# Substitutions in an antibody Fv against an acyl-CoA thioester hydrolase

This site on an alphaproteobacterial acyl-CoA thioester hydrolase mixes exposed leucines with charged side chains and the polar backbone of a strand and of helix ends. A binder has to cover the nonpolar surface while replacing the hydrogen bonds that polar groups would otherwise make with water. All structures and binding effects here are computed rather than measured.

Target sequence: MAGIVYYANYLKFIERARSEWVRSLGVDQRQLKDEAGVVFAVRRIEADYLAPARFEDELTVTTALHAVTPARLVLDQTVSRADAALFQARVTLVAMDGRGAPVRLPAALRAAL

Starting Fv: VH: EVQLVQSGAEVKKPGSSVKVSCKASGGSFSIFAISWVRQAPGQGLEWMGGISLYDDTTNYAQKFQGRVTITADESTSTAYMELSSLRSEDTAVYYCARGNPFNPFRILSWGQGTLVTVSS VL: NFMLTQPHSVSESPGKTVTISCTRSSGNDPEYLIYWYQQRPGSAPTTVIYRNDERPSGVPDRFSGSIDSSSNSASLTISGLKTEDEADYYCQSHDSFSLRIVFGGGTKLTVL

Computed backbone of the complex, before any changes:
Amino acid sequence: MAGIVYYANYLKFIERARSEWVRSLGVDQRQLKDEAGVVFAVRRIEADYLAPARFEDELTVTTALHAVTPARLVLDQTVSRADAALFQARVTLVAMDGRGAPVRLPAALRAAL
Amino acid sequence: EVQLVQSGAEVKKPGSSVKVSCKASGGSFSIFAISWVRQAPGQGLEWMGGISLYDDTTNYAQKFQGRVTITADESTSTAYMELSSLRSEDTAVYYCARGNPFNPFRILSWGQGTLVTVSS
Amino acid sequence: NFMLTQPHSVSESPGKTVTISCTRSSGNDPEYLIYWYQQRPGSAPTTVIYRNDERPSGVPDRFSGSIDSSSNSASLTISGLKTEDEADYYCQSHDSFSLRIVFGGGTKLTVL
């Protein structure tokens, strides 16, 4: 069947890229959840679909800091084919405890930025 | 402390090219983000472009796209900026600047500057 | 694609307080990051404020930064003004999608 599903799942691509970006800052999300009961949650995504991806396109995801406060991390993510942007998103992340209450971002994350 | 030491002043003719070097000491060069910023006499700061050594990517200001090339040599811990097709308005002090690895827009240190004079 | 606008010059007497503005030309973005640099004649710039209101180690606490999202602006405030504060001051921001750094035009601070 057509491979349309593979290239249309931009949100999965950028989620994987965000997880890797946070890990590269020295933040282990699994350990944070297990030891402190804290998870990152997407509070908001603002996205633009600029052009369709084709099956077997080689895609690049860039992740860049837009803003950070004690409570919020805002990332700009772009999915590109070569030099052309296909999808852009501004993603607002928060940290939450096991009750769903907002908590401060991990100190190590903010120190790295 | 990371220090950035740039190559010496240059005098160039219109139409030629210049290549300015920026040698880093201290820190781990392989994860640096290096930006190039110029300042014409009596004028403000102007970002030209940068290189992220962690993922070996470059980005250029639209004004300089096609005329500027930014490279790095990890074996010598040195970044380079080459500006081609020089004109008199390219006369400026050229700075290299080191960004935070994960927030390259936060400049942590500056080179001393390199004066490039373009005159006939 | 945006510009940062600063007053060309400001002046104030020693011991007083001065505020330097930095206004973003476009975008309706309530959250953004501003950095401030001091440049003395003949020297490279140095950071005095990062991430809107944070001071690097060694920068006196009389330097402070703020943002006002409703007016799309940022401010550098220097209290207890000293003659050594006489310099050019630049604000800087970035565009995270295009990965561009943008500087303001600079403000010459004179301490009379």
């Amino acid at each position: 069947m057509a491979g349309i599903v593979y290239y249309a799942n931009y949100l999965k691509f950028i989620e994987r890229a965000r997880s890797e970006w946070v890990r590269s800052l020295g933040v282990d999300q699994r350990q944070l959840k297990d030891e402190a009961g804290v998870v990152f949650a997407v509070r908001r995504i603002e996205a633009d679909y600029l052009a369709p991806a084709r099956f077997e396109d080689e895609l690049t995801v860039t992740t860049a800091l837009h803003a950070v406060t004690p409570a919020r991390l805002v990332l700009d993510q772009t999915v590109s084919r070569a030099d052309a942007a296909l999808f852009q998103a501004r993603v607002t992340l928060v940290a939450m405890d096991g009750r769903g209450a907002p908590v401060r971002l991990p100190a190590a994350l903010r120190a790295a930025l | 402390e990371v220090q950035l030491v740039q190559s010496g002043a240059e005098v160039k003719k219109p139409g030629s090219s210049v290549k300015v070097s920026c040698k880093a000491s201290g820190g781990s060069f392989s994860i640096f983000a290096i930006s190039w910023v110029r300042q014409a006499p009596g004028q403000g700061l102007e970002w030209m472009g940068g290189i992220s050594l962690y993922d070996d990517t470059t980005n250029y200001a639209q004004k300089f796209q096609g005329r500027v090339t930014i490279t790095a040599d990890e074996s010598t811990s040195t970044a380079y900026m080459e500006l081609s097709s020089l004109r008199s308005e390219d006369t400026a002090v050229y700075y290299c600047a080191r960004g935070n690895p994960f927030n390259p827009f936060r400049i942590l240190s500056w080179g001393q500057g390199t004066l490039v004079t373009v005159s006939s | 694609n945006f510009m940062l606008t600063q007053p060309h010059s400001v002046s104030e007497s020693p011991g007083k307080t001065v505020t330097i503005s930095c206004t973003r030309s476009s975008g309706n973005d309530p959250e953004y990051l501003i950095y401030w640099y001091q440049q003395r004649p003949g020297s490279a710039p140095t950071t005095v404020i990062y991430r809107n209101d944070e001071r690097p180690s060694g920068v006196p606490d009389r330097f402070s930064g703020s943002i006002d999202s409703s007016s799309n602006s940022a401010s550098l405030t220097i209290s207890g003004l000293k003659t050594e504060d006489e310099a050019d001051y630049y604000c800087q921001s970035h565009d995270s999608f295009s990965l561009r750094i943008v500087f303001g035009g600079g403000t010459k601070l004179t301490v009379l």

Numbering is sequential along each chain, not by an antibody scheme. Binder residues are marked VH or VL, and unmarked residues belong to the target. Each candidate is built on and compared with the working design, the best so far.

## VH Phe105Glu, VL Ser96Val, VL Phe97Lys

With VH Phe105Glu, VL Ser96Val and VL Phe97Lys, predicted affinity falls sharply. In the starting design, VL Phe97 rests against Asp76, Gln88, Ala89 and Arg90, VL Ser96 hydrogen-bonds to the Leu65 backbone, and VH Phe105 grazes Leu65. The candidate cannot be placed reliably, but losing a ring and a hydroxyl while putting lysine near Arg90 is plausibly costly.

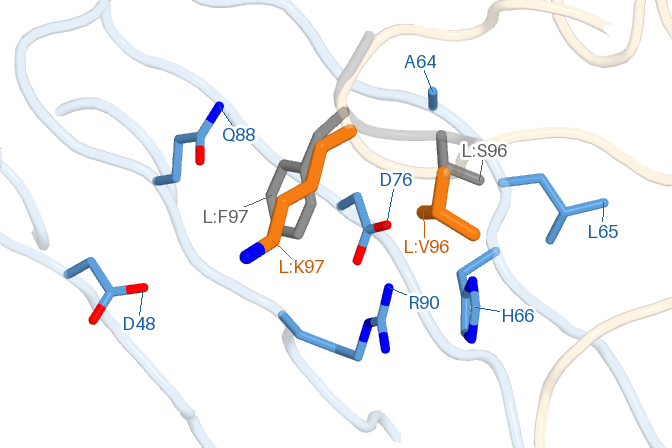
VL Phe97Lys and VL Ser96Val overlaid on the earlier pose near Leu65, Asp76 and Arg90, with old side chains gray, new ones orange and target residues blue. These views use one predicted model apiece and draw its polar contacts as dashes; a bond that most other predictions lack is treated as absent in the text.

## VH Asn103Leu, VL Leu33Phe, VL Arg51Gly

The candidate carrying VH Asn103Leu, VL Leu33Phe and VL Arg51Gly is predicted to bind far worse. Originally, VH Asn103 and VL Arg51 hydrogen-bond to the backbone of Leu113, the target's last residue, and VL Leu33 lies against Leu65 and Ala67. The new arrangement is uncertain, but neither leucine nor glycine can replace those side-chain hydrogen bonds.

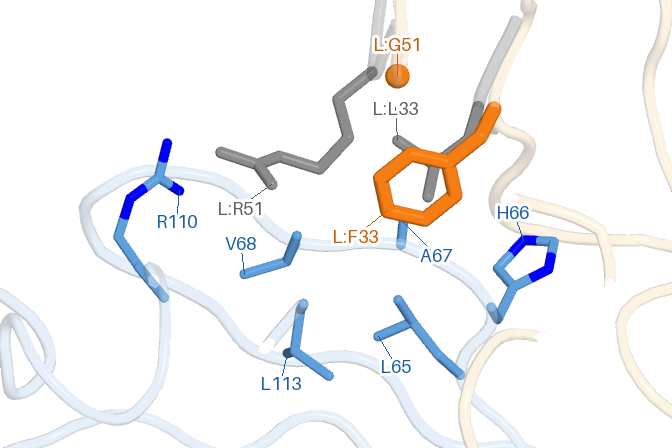
VL Leu33Phe and VL Arg51Gly overlaid on the earlier pose near Leu65, Ala67, Arg110 and Leu113.

## VH Asn100Tyr, VH Phe105Tyr, VL Glu31Arg

VH Asn100Tyr, VH Phe105Tyr and VL Glu31Arg give a much lower predicted affinity. The old VH residues touch the target only lightly, and VL Glu31 bonds to His66 through its own backbone. No trustworthy pose emerges, so crowding by the tyrosines and repulsion from Arg90 remain conjectures.

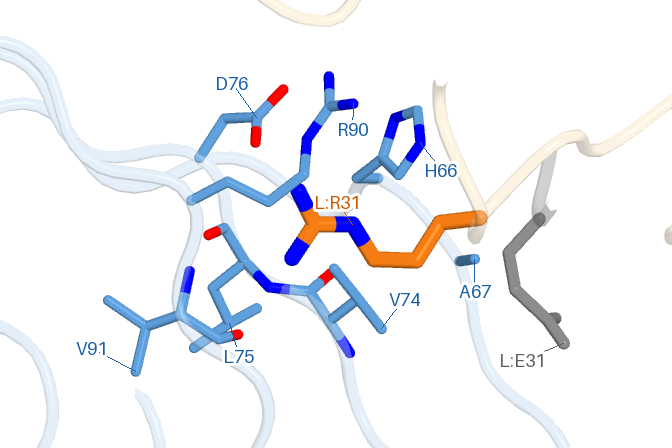
VL Glu31Arg overlaid on the earlier pose near His66, Asp76 and Arg90.

## VL Arg51Thr, VL Ser96Asp

After VL Arg51Thr and VL Ser96Asp, predicted affinity falls steeply. The model gives no dependable new contacts. Threonine is probably too short to keep the arginine's bond to Leu113, and aspartate brings negative charge to where serine sits against Asp76.

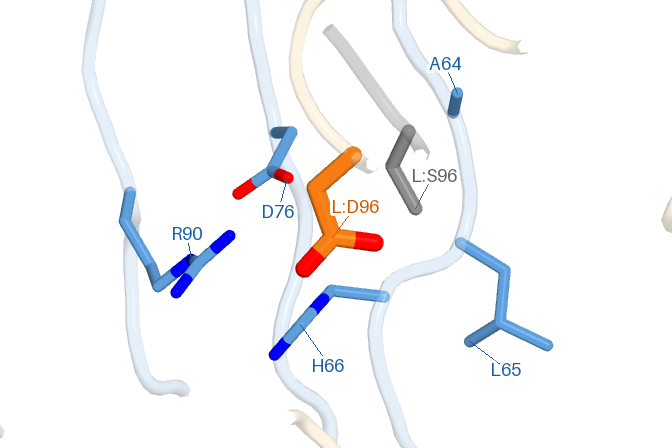
VL Ser96Asp overlaid on the earlier pose near Leu65, His66 and Asp76.

## VH Ile31Asn, VH Asp55Tyr

With VH Ile31Asn and VH Asp55Tyr, predicted affinity rises, and this becomes the working design. Neither old residue holds a lasting contact. VH Tyr55 now leans on Thr62 and hydrogen-bonds to the Thr63 backbone, while VH Asn31 is still unengaged and VL Glu31 loses its bond to His66. Tyrosine's longer reach may explain the gain, though it is not tested alone.

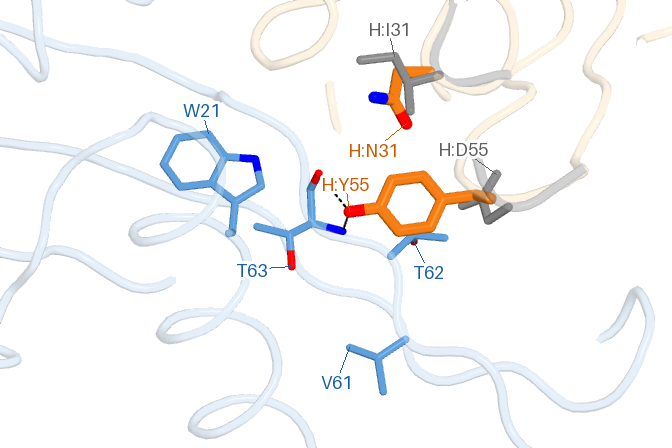
VH Asp55Tyr and VH Ile31Asn near Trp21, Thr62 and Thr63, with the old binder overlaid on the new pose.

## VH Phe105Tyr, VL Leu99His

Adding VH Phe105Tyr and VL Leu99His lowers predicted affinity. Either ring at VH 105 skims Ala64 and Leu65, and VL His99 brushes Thr62 as well as the Ala64 that leucine touched. Nearby, VL Ser96 trades its hydrogen bonds with His66 and Asp76 for a bond to the Leu65 backbone. Extra polarity may sit poorly beside this small nonpolar patch.

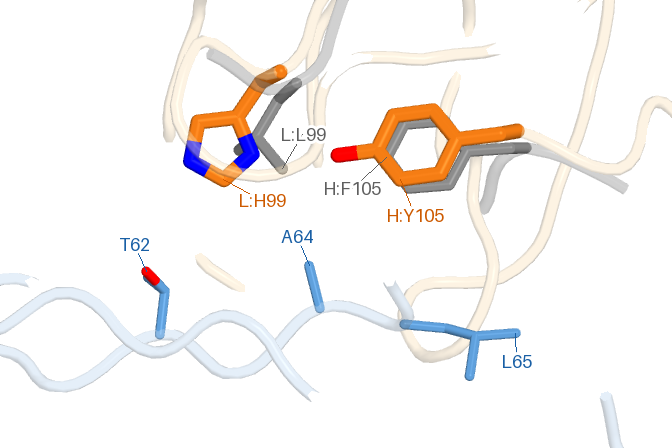
VH Phe105Tyr and VL Leu99His beside Thr62, Ala64 and Leu65.

## VH Arg106Leu, VL Glu31His, VL Phe97Lys

With VH Arg106Leu, VL Glu31His and VL Phe97Lys, the Fv is predicted to bind far worse. Its placement becomes uncertain. Of the replaced residues, only VL Phe97 is closely packed, against Asp76 and Gln88 to Arg90. Lysine here again accompanies a large loss, which suggests that the ring matters without isolating its effect.

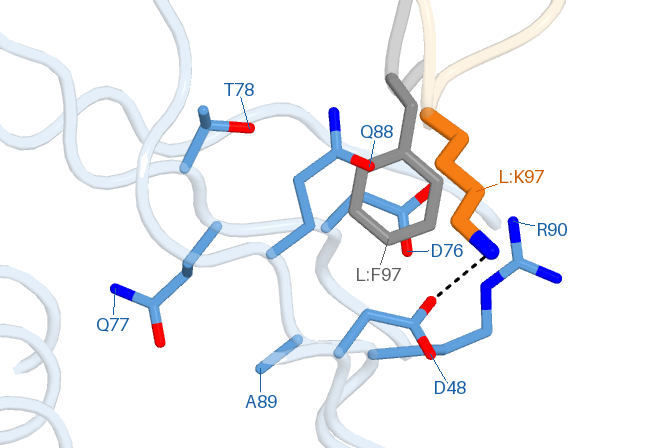
VL Phe97Lys beside Asp76, Gln88, Ala89 and Arg90.

## VH Tyr54Phe, VH Phe102Leu, VH Leu108Arg

VH Tyr54Phe, VH Phe102Leu and VH Leu108Arg give a higher predicted affinity, and all are carried forward. VH Phe54 settles against Glu20 and Ser24, where tyrosine had no stable contact. VH Phe102 lay on Ser24 and Leu25, whereas the leucine fits against Trp21, Leu25 and Leu109 and bonds to Trp21 through its backbone.

VH Arg108 replaces an unengaged leucine and hydrogen-bonds to the backbone of Ala111 and Ala112. Carbonyls in a helix's last turn lack their usual partners, so a long donor suits them. Any of these changes could contribute.

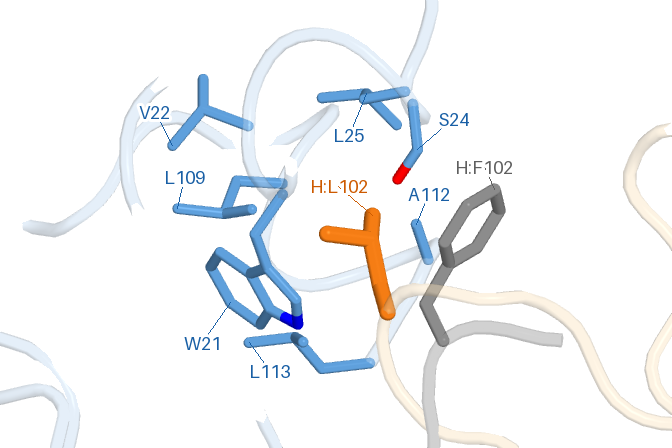
VH Phe102Leu among Trp21, Ser24, Leu25 and Leu109.

## VH Pro101Ala, VL Asn28Asp, VL Ser98Lys

The candidate with VH Pro101Ala, VL Asn28Asp and VL Ser98Lys is predicted to bind better and becomes the working design. Proline pressed on Ser24, while alanine only grazes it and Trp21. Neither VL position has a persistent contact before or after. VH Arg106 gains a bond to the Leu113 backbone, perhaps because the loop relaxes without proline, but the contacts do not clearly explain the gain.

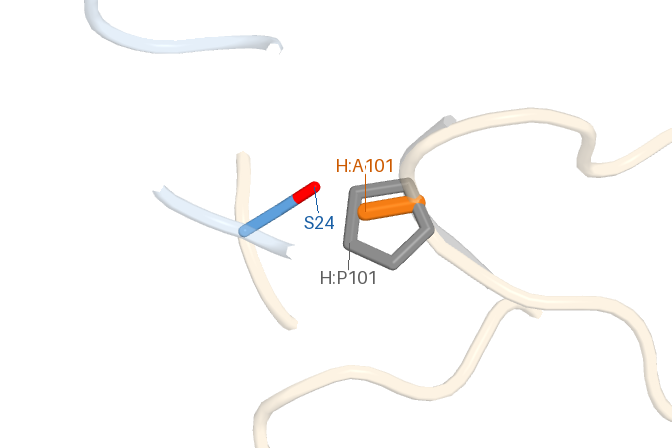
VH Pro101Ala beside Ser24.

## VH Phe54Leu, VH Asn100Tyr

With VH Phe54Leu and VH Asn100Tyr, predicted affinity is far lower. Leucine scarcely reaches Ser24, where the ring covered both it and Glu20, and tyrosine gives up the asparagine's bond to the Ala112 backbone. VH Arg106 and VL Arg51 also lose their bonds to Leu113, suggesting that the bulky tyrosine disturbs the network around the helix end.

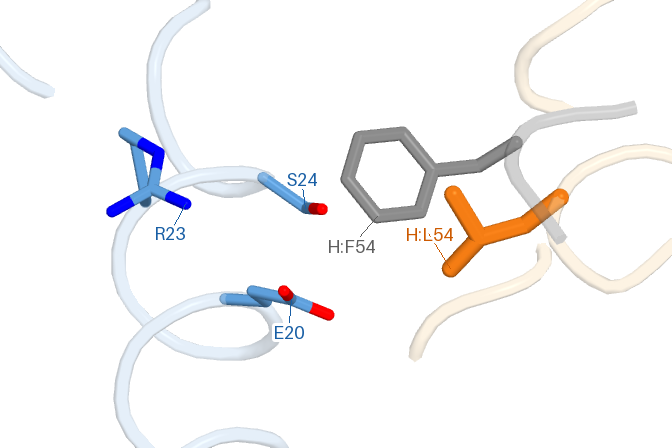
VH Phe54Leu beside Glu20, Arg23 and Ser24.

## VH Phe54Leu, VH Arg106Tyr, VL Arg51Tyr

When VH Phe54Leu comes with VH Arg106Tyr and VL Arg51Tyr, predicted affinity falls. Leucine again loses the ring's packing, and VH Tyr106 lacks the arginine's bonds to the Ala111 and Leu113 backbone. VL Tyr51 drops the bond to Arg110 but keeps that to Leu113, meets Val68 and removes a close pairing of positive charges. Any benefit from that appears to be outweighed.

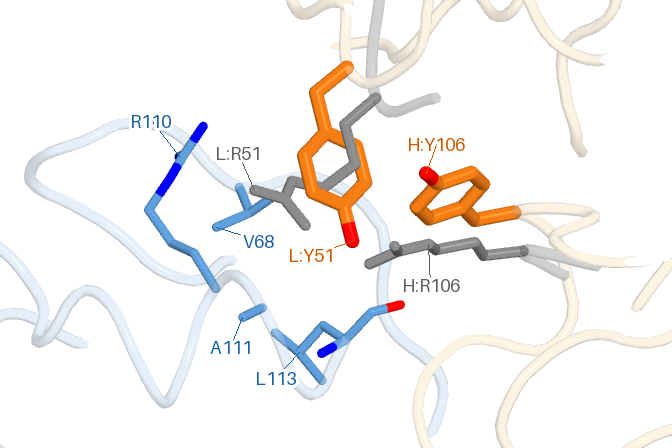
VL Arg51Tyr and VH Arg106Tyr near Val68, Arg110, Ala111 and Leu113.

## VH Phe54Tyr, VH Arg108Tyr

An Fv bearing VH Phe54Tyr and VH Arg108Tyr is predicted to bind worse. VH Tyr54 loses hold of Glu20 and Ser24, and VH Tyr108 merely brushes Ala112 and Leu113 in place of the arginine's hydrogen bonds. A rigid phenol probably serves those backbone carbonyls less well than a flexible arginine.

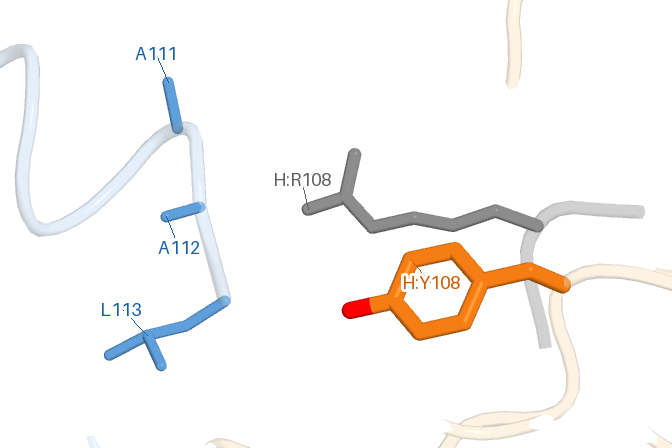
VH Arg108Tyr beside Ala111, Ala112 and Leu113.

## VH Phe54Tyr, VL Pro30Lys

VH Phe54Tyr with VL Pro30Lys leaves predicted affinity about unchanged, and the working design stays. This time tyrosine keeps the Ser24 contact and hydrogen-bonds to the Glu20 backbone, while VL 30 stays unengaged. Either ring thus seems acceptable at VH 54, which points to VH Arg108Tyr as the likelier cause of the previous loss. The bond from VH Arg106 to Leu113 disappears without evident cost.

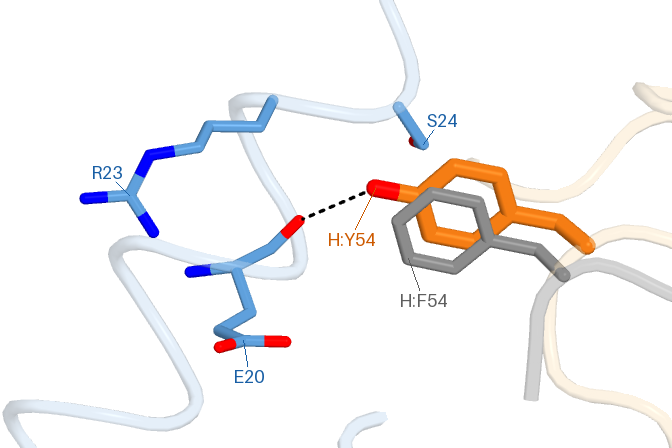
VH Phe54Tyr beside Glu20, Arg23 and Ser24.

## VH Asn100Arg, VH Arg106Ile, VL Asp29Glu

Following VH Asn100Arg, VH Arg106Ile and VL Asp29Glu, predicted affinity falls a long way. VL Glu29 preserves the aspartate's hydrogen bond to His66 and salt bridge with Arg90. Both VH replacements, however, lose their bonds to the backbone from Ala111 to Leu113, and VH Arg108 releases Ala111. The damage therefore probably lies at the helix end.

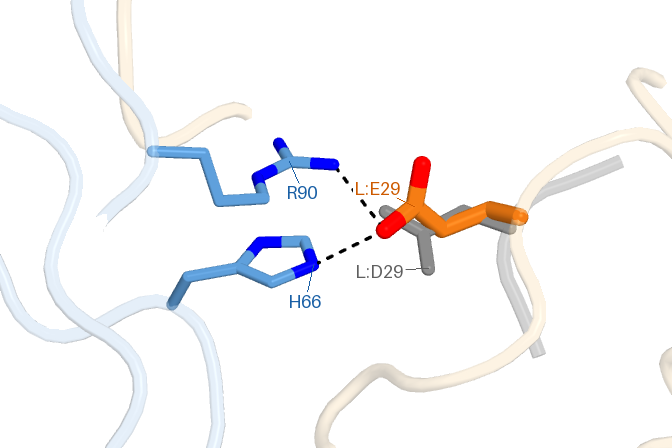
VL Asp29Glu beside His66 and Arg90.

## VH Asn31Tyr, VH Ala101His, VL Leu33Ser

With VH Asn31Tyr, VH Ala101His and VL Leu33Ser, predicted affinity is lower. VH Asn31 bonds to the Ser24 backbone in the working design, and tyrosine exchanges this for contact with Val27. VH His101 gains a hydrogen bond to Ser24. VL Ser33 only skims His66, where leucine covered Leu65 to Ala67, and that lost packing may outweigh the additions.

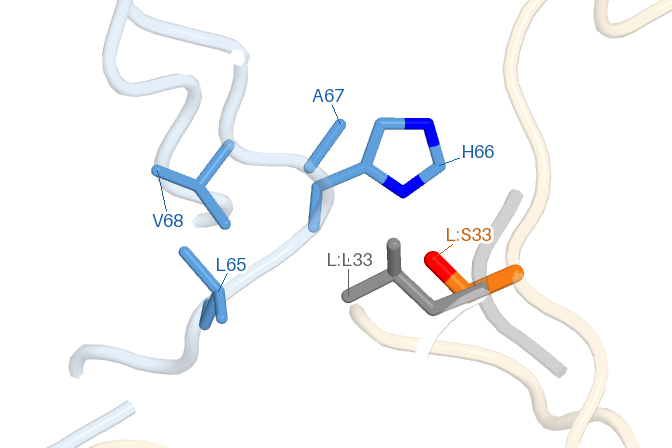
VL Leu33Ser beside Leu65, His66 and Ala67.

## The resulting design and what the target wants

The best design carries VH Ile31Asn, Tyr54Phe, Asp55Tyr, Pro101Ala, Phe102Leu and Leu108Arg, together with VL Asn28Asp and Ser98Lys. It is predicted to bind far better than the start, with a confidently modelled interface, although the early contacts of VH Tyr55 do not persist in it.

Final Fv: VH: EVQLVQSGAEVKKPGSSVKVSCKASGGSFSNFAISWVRQAPGQGLEWMGGISLFYDTTNYAQKFQGRVTITADESTSTAYMELSSLRSEDTAVYYCARGNALNPFRIRSWGQGTLVTVSS VL: NFMLTQPHSVSESPGKTVTISCTRSSGDDPEYLIYWYQQRPGSAPTTVIYRNDERPSGVPDRFSGSIDSSSNSASLTISGLKTEDEADYYCQSHDSFKLRIVFGGGTKLTVL

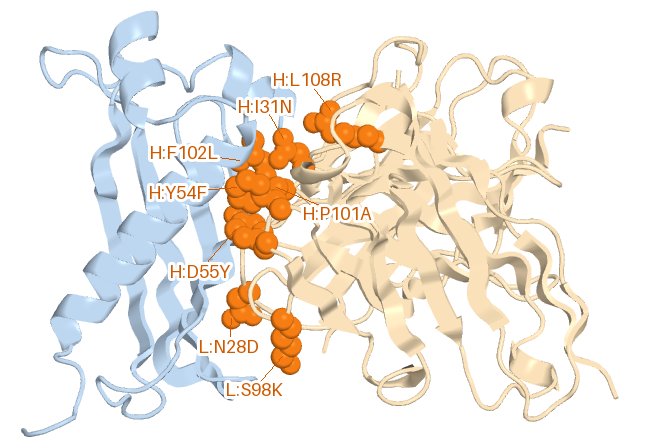
The final complex, with the target pale blue, the binder pale orange and side chains that differ from the start as orange spheres.

The predictions favor hydrogen-bond donors around the backbone from Arg110 to Leu113, supplied by VH Asn100, VH Arg106, VH Arg108 and VL Arg51. On the helix from Glu20 to Leu25, they favor an aromatic ring at VH 54, alongside nonpolar VH Leu102 and polar VH Asn31. Across the strands, they favor nonpolar cover from VL Leu33, VL Phe97 and VH Phe105, a small hydroxyl at VL 96 beside His66 and Asp76, and an acid at VL 29 facing Arg90.

They disfavor replacing the helix-end donors with nonpolar or aromatic residues, enlarging VH 100, shrinking VL 33, and placing charge at VL 96 or VL 97. Because every candidate combines substitutions, these preferences for single positions remain inferences.